# Fitting a nanobody to a strand-rich face of ORF094

A protein surface that mixes oily and charged side chains sets a binder two tasks: to shield the hydrophobic groups from water, and to leave each nearby charge either solvated or paired. The site considered here, on ORF094 from Megalocytivirus, posed that problem across several β-strands and their adjoining loops. All structures and binding outcomes described here were predicted from modelled complexes, not measured.

Target sequence: MSHVVHRRICVPMNIVAPAYGNVQMTQSVIEQYIMRTQHNTLCSEVPNSLVTAVREVLVKRVHACDIIGMNMHVPVCFTVDVCVPMVPDEAVITYVFDTGVYAVSDFKEVLVVASGATDKGVMQCCGVPCVPGHSIAYQPIEWKLGTRATRHVFLIVAKHKCT

Starting nanobody (VHH): EVQLVESGGGLVQAGGSLRLFCAASGFISDDDFGAWLRQAPGKRREWVALITFGGKTFYADSVKDRFTISRDNAKNTVSLQMNSLKPEDTAIYFCARFPFGEPGLWGQGTQVTVSS

Predicted complex (target, then binder):
Amino acid sequence: MSHVVHRRICVPMNIVAPAYGNVQMTQSVIEQYIMRTQHNTLCSEVPNSLVTAVREVLVKRVHACDIIGMNMHVPVCFTVDVCVPMVPDEAVITYVFDTGVYAVSDFKEVLVVASGATDKGVMQCCGVPCVPGHSIAYQPIEWKLGTRATRHVFLIVAKHKCT
Amino acid sequence: EVQLVESGGGLVQAGGSLRLFCAASGFISDDDFGAWLRQAPGKRREWVALITFGGKTFYADSVKDRFTISRDNAKNTVSLQMNSLKPEDTAIYFCARFPFGEPGLWGQGTQVTVSS
């Protein structure tokens, strides 16, 4: 889902300095900084969301931005794609437990709990044993925000969704 | 190295109750889930109960409405209350903790014996 956001971003002057005096170069440097730094951040405009992509960065008034301390304060408009934790989705199985499977996608770590249908101690995925490397469809039932190193991830508990 | 230690097992008459405790010897991330499994003689280990980091609970059909799993994050424990015990509940009961993205941690088990 795409959203247009308006923010004032603090850009370190050492990022801007190589382009100083050239408006187009300064704008390009700032746009790339925003695309790099806004990825995987919380999106306050959409509740419970992480930015999965940044698109269409528009930097206005680059020649009139305030410099405060070692930062340029840049008003920007940009489009973000976001993900949310409580929508049905698919993830790739990485580990199979007695009690369910652990599955992952780019911004989500998912525990899909066994709903009682284990055959020979192996969780069933629509009547077929769940296997690492295969996708599993799920319905979220609870989530929390987690952190891996410096990246945000949604930690999700879900049920298997067989369709 | 974190270790899980089960306690509270023993011998009980059918229809009786027991409470199992699982204590961890060190830090476990609060984004884990806790579980109890059991293994009866000559049978495969089976899942019994699970509790998520948010406190939602799940039970095997054979124990639903008789067993209650709970957790106390302040004491770093997971517990299993077992009521209306039947001889077929006789097994070694294992505690497990599963932090997201990591291999599971397992206890050594505690014996529960239900006499008829």

Residues are numbered sequentially along each chain, without an antibody numbering scheme.

In the starting model, all three binding loops (CDRs) reached the target. In CDR1, Asp30 and Asp31 formed salt bridges with target Lys144 and Arg148, respectively. In CDR2, Phe53 lay against target Glu142, Trp143, Lys144 and Val157. In CDR3, Phe100 sat among target Tyr102, Glu109, Val110, Leu111, Leu155 and Ile156. The framework also took part, pairing its Arg45 with target Asp98.

Each round edited the baseline, meaning the best binder design up to that point.

## 1. Phe98→Leu

Phe98→Leu was a predicted regression from the baseline. In CDR3, the original ring rested against target Phe97, whereas the leucine variant could not be placed reliably on the target. Leucine keeps the hydrophobic character but lacks a flat aromatic face, which may have mattered in this sequence background. The starting design remained the baseline.

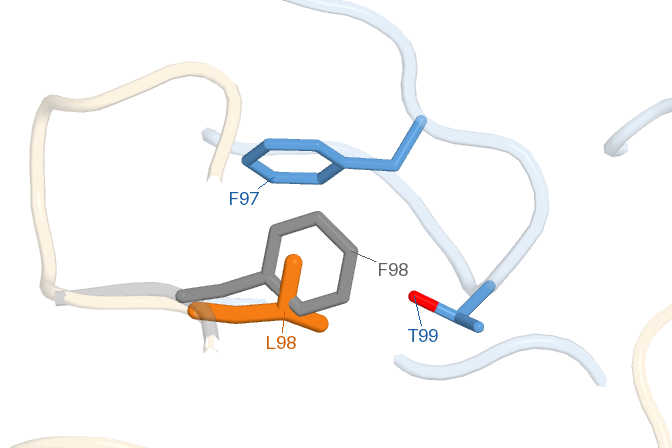
Phe98→Leu beside target Phe97 and Thr99, with the old side chain in gray, the new one in orange and target residues in blue. In every panel, a dashed line is a polar contact in that particular model; a bond that most other predictions lack is treated as absent in the text.

## 2. Phe53→Ile, Gly54→Phe and Gly101→Ser

Together, Phe53→Ile, Gly54→Phe and Gly101→Ser were predicted to be highly unfavorable for binding. Binder Phe53 had covered the target strand from Glu142 to Lys144, and the backbone of binder Gly54 had hydrogen-bonded to that same glutamate. Binder Gly101 had only grazed target Tyr102.

No dependable complex emerged. Removing a ring while replacing two flexible glycines could have disturbed both packing and loop shape, but the effects could not be separated. None of the edits was kept.

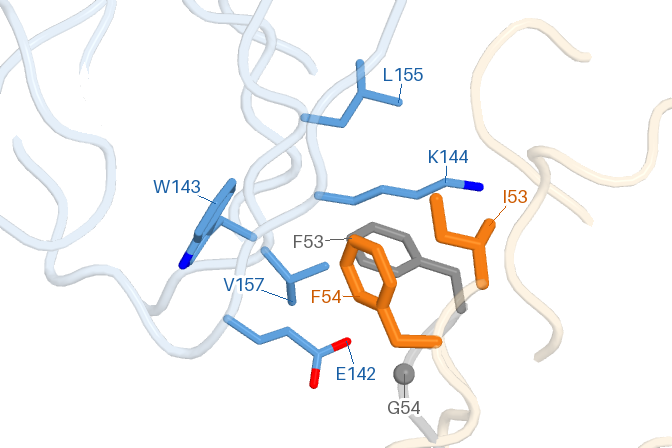
Phe53→Ile and Gly54→Phe with target Glu142, Trp143, Lys144, Leu155 and Val157.

## 3. Gly101→Asp

Gly101→Asp made predicted binding much weaker. This CDR3 glycine had made only slight contact with target Tyr102, yet replacing it left the binder without a well-defined placement. The new carboxylate may have been repelled by nearby target Glu109, or been costly to strip of water at the interface. Glycine stayed.

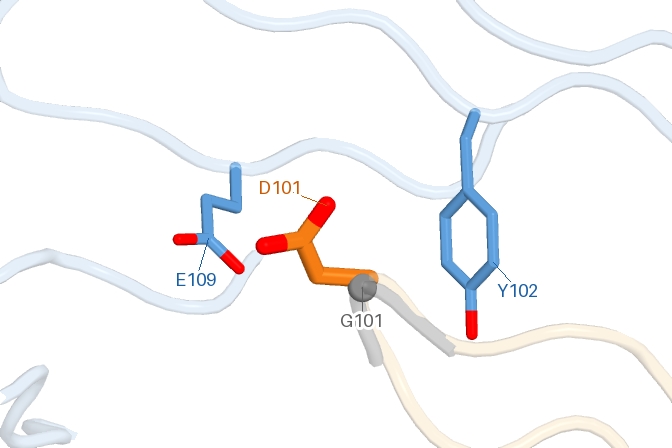
Gly101→Asp with target Tyr102 and Glu109.

## 4. Phe33→Met, Leu50→Glu and Gly101→Met

Introducing Phe33→Met, Leu50→Glu and Gly101→Met left predicted binding about the same. In CDR1, Phe33 had contacted target Phe97 and Leu111, while methionine met Leu111 and Val113. In CDR2, Leu50 had leaned on target Thr99, while glutamate merely skimmed Thr99, Val113 and Ser115. Binder Met101 gained packing against target Tyr102, Val104 and Glu109.

Among the shifts elsewhere, binder Asp31 lost its salt bridge to target Arg148, and binder Trp47 and Phe58 reached target Ser115 and Lys159, respectively. Gains and losses may have cancelled. The baseline did not change.

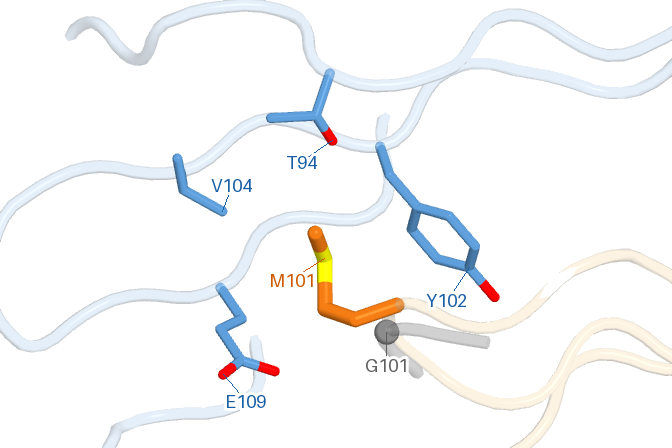
Gly101→Met with target Thr94, Tyr102, Val104 and Glu109.

## 5. Asp31→Tyr, Phe53→Glu and Phe100→Val

The combination of Asp31→Tyr, Phe53→Glu and Phe100→Val was a large computed step back from the baseline. It removed the charge that paired with target Arg148, put an acid where a ring had lain against target Glu142, and shrank the side chain that reached across target Tyr102, Leu111 and Leu155. Any of these could explain why the model found no convincing arrangement. All three were discarded.

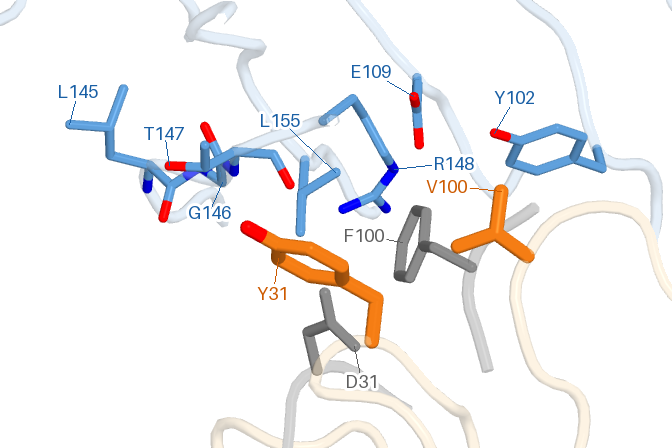
Phe100→Val and Asp31→Tyr, laid onto the earlier design's pose, with target Tyr102, Glu109, Arg148 and Leu155 among the residues drawn.

## 6. Phe33→Leu

Phe33→Leu was favorable for predicted binding. Like the ring it replaced, leucine contacted target Leu111, but it exchanged target Phe97 for Val157. Elsewhere, binder Trp106 gained contact with target Asp98, and binder Phe58 lost contact with target Val113.

A smaller, branched hydrocarbon plausibly fitted better against the target's leucine and valine, since hydrophobic packing depends on shape as well as size. Leu33 became part of the new baseline.

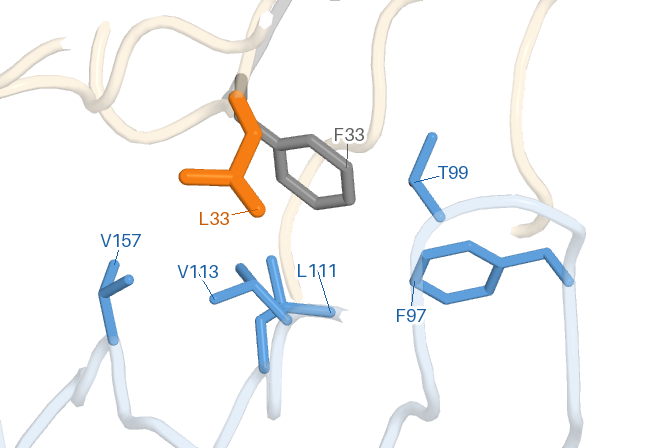
Phe33→Leu with target Phe97, Thr99, Leu111, Val113 and Val157.

## 7. Leu33→Ile, Phe53→Asn and Pro103→Val

Leu33→Ile, Phe53→Asn and Pro103→Val made modelled binding far weaker, and the new contacts could not be assigned. Isoleucine moved the branch point of the side chain facing target Leu111 and Val157. Asparagine replaced the broad CDR2 ring with a small polar amide. Valine removed the backbone constraint of a CDR3 proline that had only brushed target Tyr95. No single edit could be blamed, and the Leu33 baseline stood.

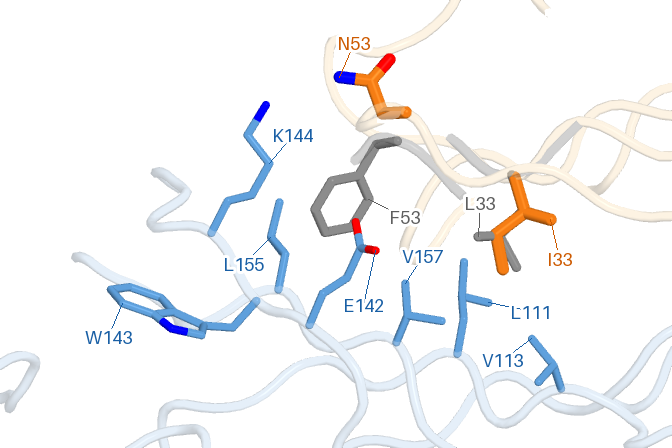
Phe53→Asn and Leu33→Ile, laid onto the earlier design's pose, near target residues including Leu111, Glu142, Trp143, Lys144 and Val157.

## 8. Gly101→Glu

Introducing Gly101→Glu lowered predicted binding. In this baseline, the glycine backbone hydrogen-bonded to target Tyr102. Glutamate instead formed a salt bridge with target Arg148, but it also pressed against the negatively charged target Glu109. Binder Leu37 lost contact with target Asp98.

Repulsion and the lost contacts probably outweighed the new ion pair, a reading consistent with the aspartate result in round 3. A salt bridge has to be judged together with its neighbors. The edit was dropped.

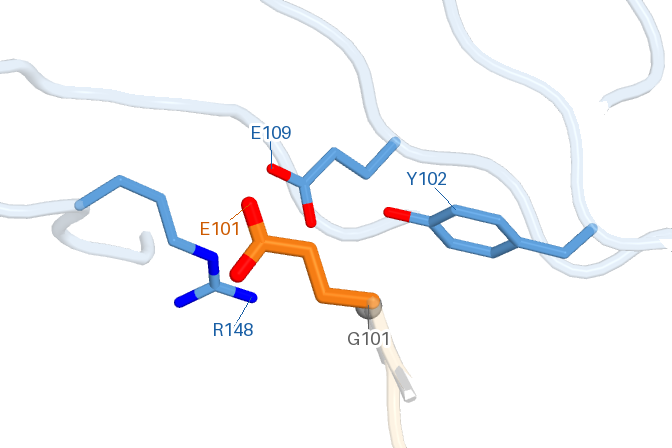
Gly101→Glu with target Tyr102, Glu109 and Arg148.

## 9. Phe53→Gln, Phe58→Leu and Gly101→Phe

With Phe53→Gln, Phe58→Leu and Gly101→Phe, the design was predicted to fall far behind the baseline. CDR2 lost both the ring beside target Trp143 and the ring against target Ile141 and Lys159. CDR3 gained a bulky group where its backbone had bonded to target Tyr102. The resulting orientation was too uncertain to distinguish lost packing from crowding, and the baseline was retained.

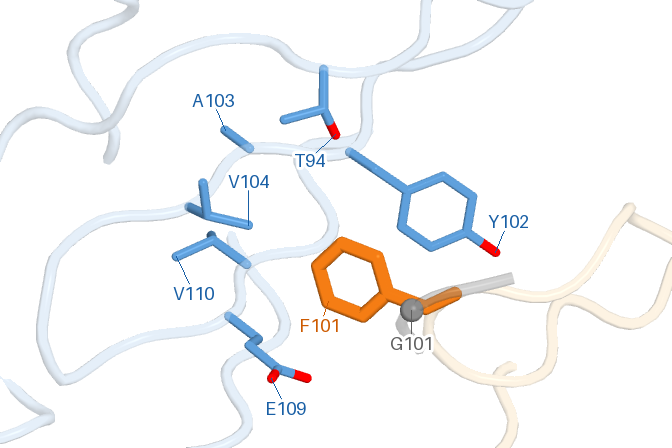
Gly101→Phe with target Thr94, Tyr102, Ala103, Val104, Glu109 and Val110.

## 10. Lys56→Arg, Phe58→Tyr and Pro103→Phe

Lys56→Arg, Phe58→Tyr and Pro103→Phe were computed to be strongly unfavorable as a set. Binder Lys56 had lain along target Ile141 and hydrogen-bonded to its backbone, with binder Phe58 against the same residue. Binder Pro103 had just reached target Tyr95.

The variant gave no trustworthy geometry. The two CDR2 edits were chemically conservative, and replacing proline might have reshaped CDR3, but the contacts did not identify a cause. Nothing was carried forward.

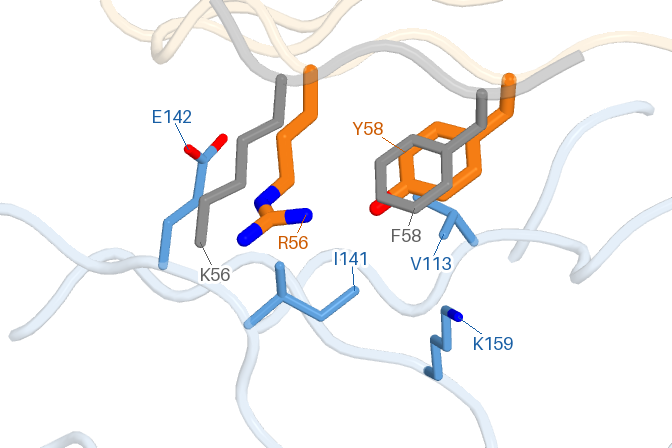
Phe58→Tyr and Lys56→Arg with target Val113, Ile141, Glu142 and Lys159.

## 11. Lys56→Tyr, Phe100→Lys and Glu102→Trp

Lys56→Tyr, Phe100→Lys and Glu102→Trp made expected binding much weaker, with no clear binding mode. Binder Phe100 had occupied a largely hydrophobic patch, where burying a lysine charge would probably be expensive. However, the variant also lost the amine beside target Ile141 and gained a large ring where binder Glu102 had lightly met target Tyr95, so the cause remained open. The edits were set aside.

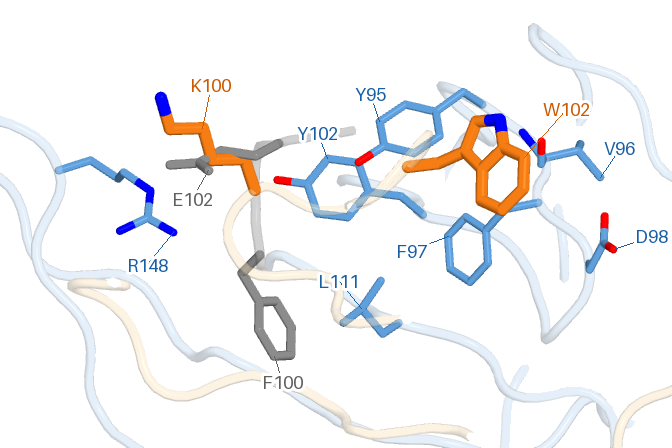
Phe100→Lys and Glu102→Trp, laid onto the earlier design's pose, near target residues including Tyr95, Phe97, Tyr102, Leu111 and Arg148.

## 12. Thr52→Ala, Phe53→Tyr and Gly54→Ser

Introducing Thr52→Ala, Phe53→Tyr and Gly54→Ser sharply lowered predicted binding. This stretch of CDR2 had gripped target Glu142 through hydrogen bonds from binder Thr52 and Gly54, with the ring lying between them.

The variant could not be positioned with confidence. Alanine removed a hydroxyl, tyrosine added one to a packed ring, and serine restricted the backbone, so together they may have undone that grip. The baseline kept its original loop.

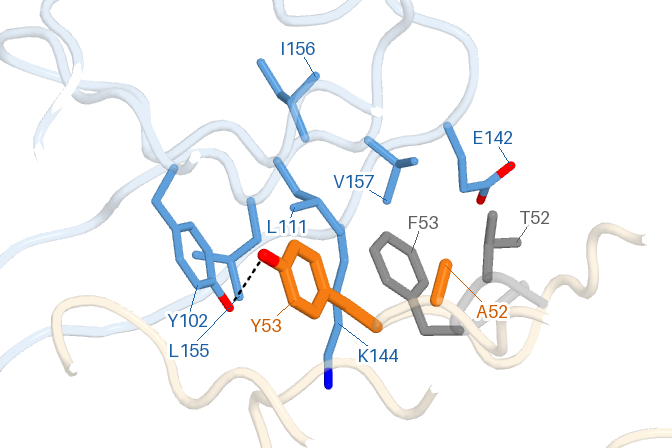
Phe53→Tyr and Thr52→Ala near target residues including Glu142, Lys144, Leu155 and Val157.

## 13. Phe53→Gln

Phe53→Gln alone was a large predicted regression from the baseline. The ring had spanned target Glu142, Trp143, Lys144 and Val157, and without it no reliable complex was obtained. Even charged residues offer hydrocarbon stems to rest against, and a flexible polar amide probably covered them poorly.

This edit isolated position 53. It suggested that losing phenylalanine contributed to the earlier setbacks involving this position, without clearing the accompanying edits. Phe53 stayed.

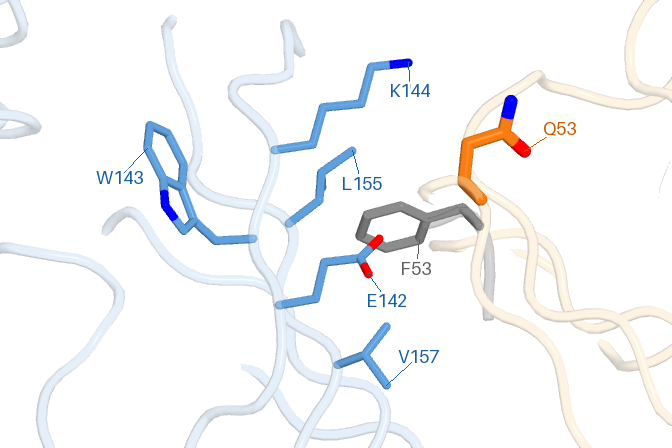
Phe53→Gln with target Glu142, Trp143, Lys144, Leu155 and Val157.

## 14. Pro99→Leu

Pro99→Leu was predicted to be favorable for binding. The CDR3 proline had no consistent target contact, and leucine made only a glancing one with target Leu111. That hardly explained the gain. Releasing the proline's backbone constraint may have helped the neighboring binder Phe100 settle. Leu99 joined Leu33 in the baseline.

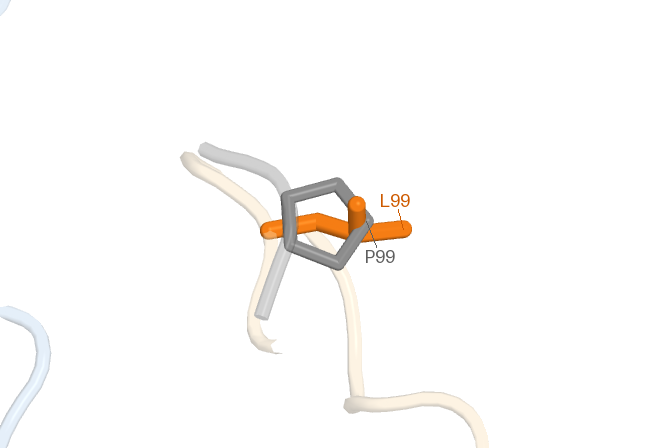
Pro99→Leu, with no target residue close enough to be drawn.

## 15. Leu33→Asn, Lys56→Arg and Gly101→Asp

Leu33→Asn, Lys56→Arg and Gly101→Asp made computed binding far weaker. Binder Asn33 kept contact with target Leu111 but lost Val157. Binder Arg56 stayed against target Ile141 and added a salt bridge to Glu142. Binder Asp101 faintly contacted target Glu109 and Arg148, where glycine had skimmed Tyr102 and Glu109.

An amide on a hydrophobic patch and an acid near another acid plausibly cost more than the salt bridge returned, although only Gly101→Asp had been tested alone. The baseline was unchanged.

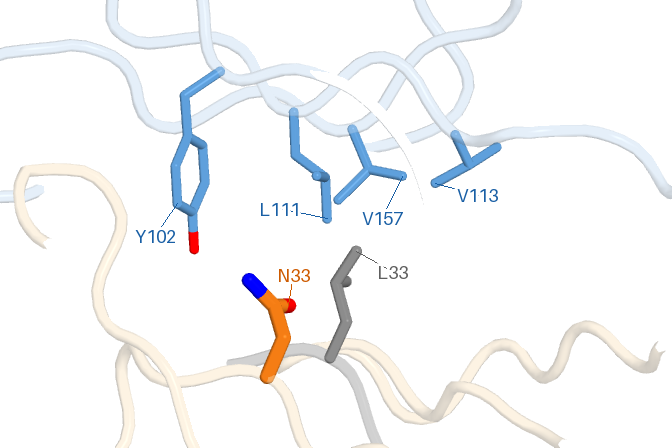
Leu33→Asn with target Tyr102, Leu111, Val113 and Val157.

## 16. Phe58→Arg

Introducing Phe58→Arg left predicted binding essentially intact. The CDR2 ring had rested against target Ile141 and Lys159, whereas arginine made loose contact with Ile141 and the target stretch from Val113 to Gly116. This tolerance suggested a peripheral position where a charge could remain solvated. With no clear gain, Phe58 was retained.

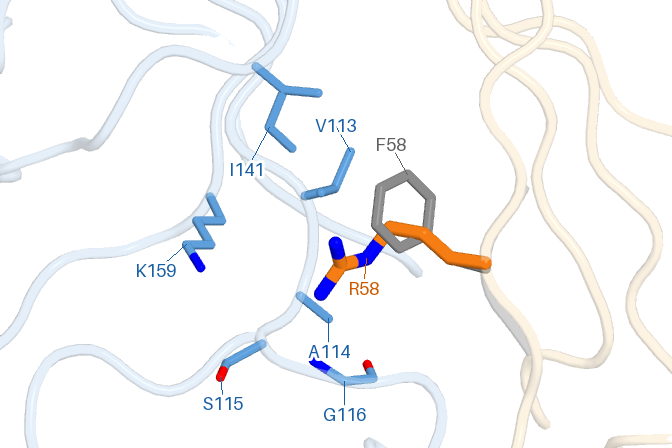
Phe58→Arg with target Val113, Ala114, Ser115, Gly116, Ile141 and Lys159.

## 17. Asp32→Ser, Phe98→Leu and Gly104→Tyr

Together, Asp32→Ser, Phe98→Leu and Gly104→Tyr were a predicted improvement on the baseline. CDR1 position 32 had no persistent target contact before or after. In CDR3, Leu98 preserved the ring's contacts with target Phe97 and Thr99, and Tyr104 settled against Phe97 from a position that had made no regular contact.

Phe98→Leu alone had been a setback in round 1, so its effect was either offset or altered by context. Tyrosine may have supplied replacement aromatic packing, but Ser32, Leu33 and Leu99 also distinguished this binder from that variant. All three edits were kept.

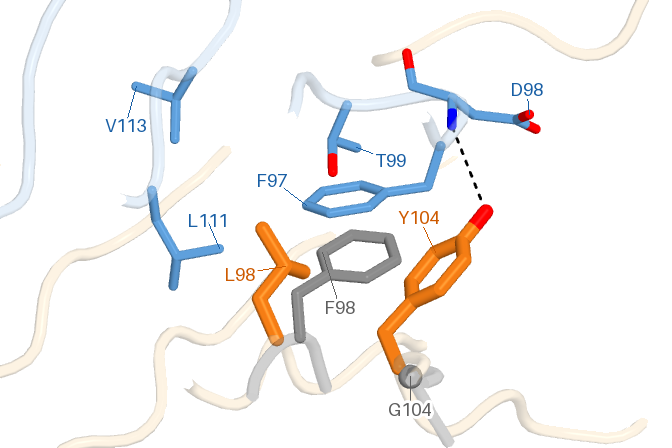
Phe98→Leu and Gly104→Tyr with target Phe97, Asp98, Thr99, Leu111 and Val113.

## The resulting design

The best design overall carried Asp32→Ser, Phe33→Leu, Phe98→Leu, Pro99→Leu and Gly104→Tyr. It was predicted to bind far better than the starting nanobody, although confidence in its modelled interface was moderate.

Final sequence: EVQLVESGGGLVQAGGSLRLFCAASGFISDDSLGAWLRQAPGKRREWVALITFGGKTFYADSVKDRFTISRDNAKNTVSLQMNSLKPEDTAIYFCARLLFGEPYLWGQGTQVTVSS

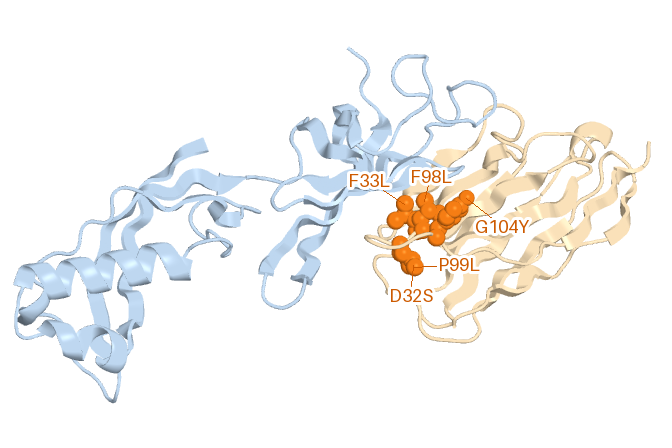
The whole final complex, with the target in pale blue, the binder in pale orange and side chains that differ from the start as orange spheres.

## What this target wants from a binder

The predictions favored hydrophobic coverage of the target's strands. The clearest cases were binder Phe53, over target Glu142 to Lys144 and Val157, and binder Leu33, against target Leu111 and Val157. Binder Phe100 also appeared central, though it was only replaced alongside other edits. In the rest of CDR3, the models preferred leucine to proline at 99, and favored Leu98 and Tyr104 around target Phe97 as a set with binder Ser32.

Polar contacts framed this packing in the favored design. Binder Asp30 paired with target Lys144, and binder Arg45 with target Asp98. Binder Thr52 and Gly54 hydrogen-bonded to target Glu142, binder Lys56 to the backbone of target Ile141, and the backbone of binder Gly101 to target Tyr102. Binder position 58 accepted either phenylalanine or arginine.

The predictions argued against a polar replacement for Phe53, against an acid at binder position 101 near target Glu109 and, less directly, against polar or charged side chains at binder positions 33 and 100.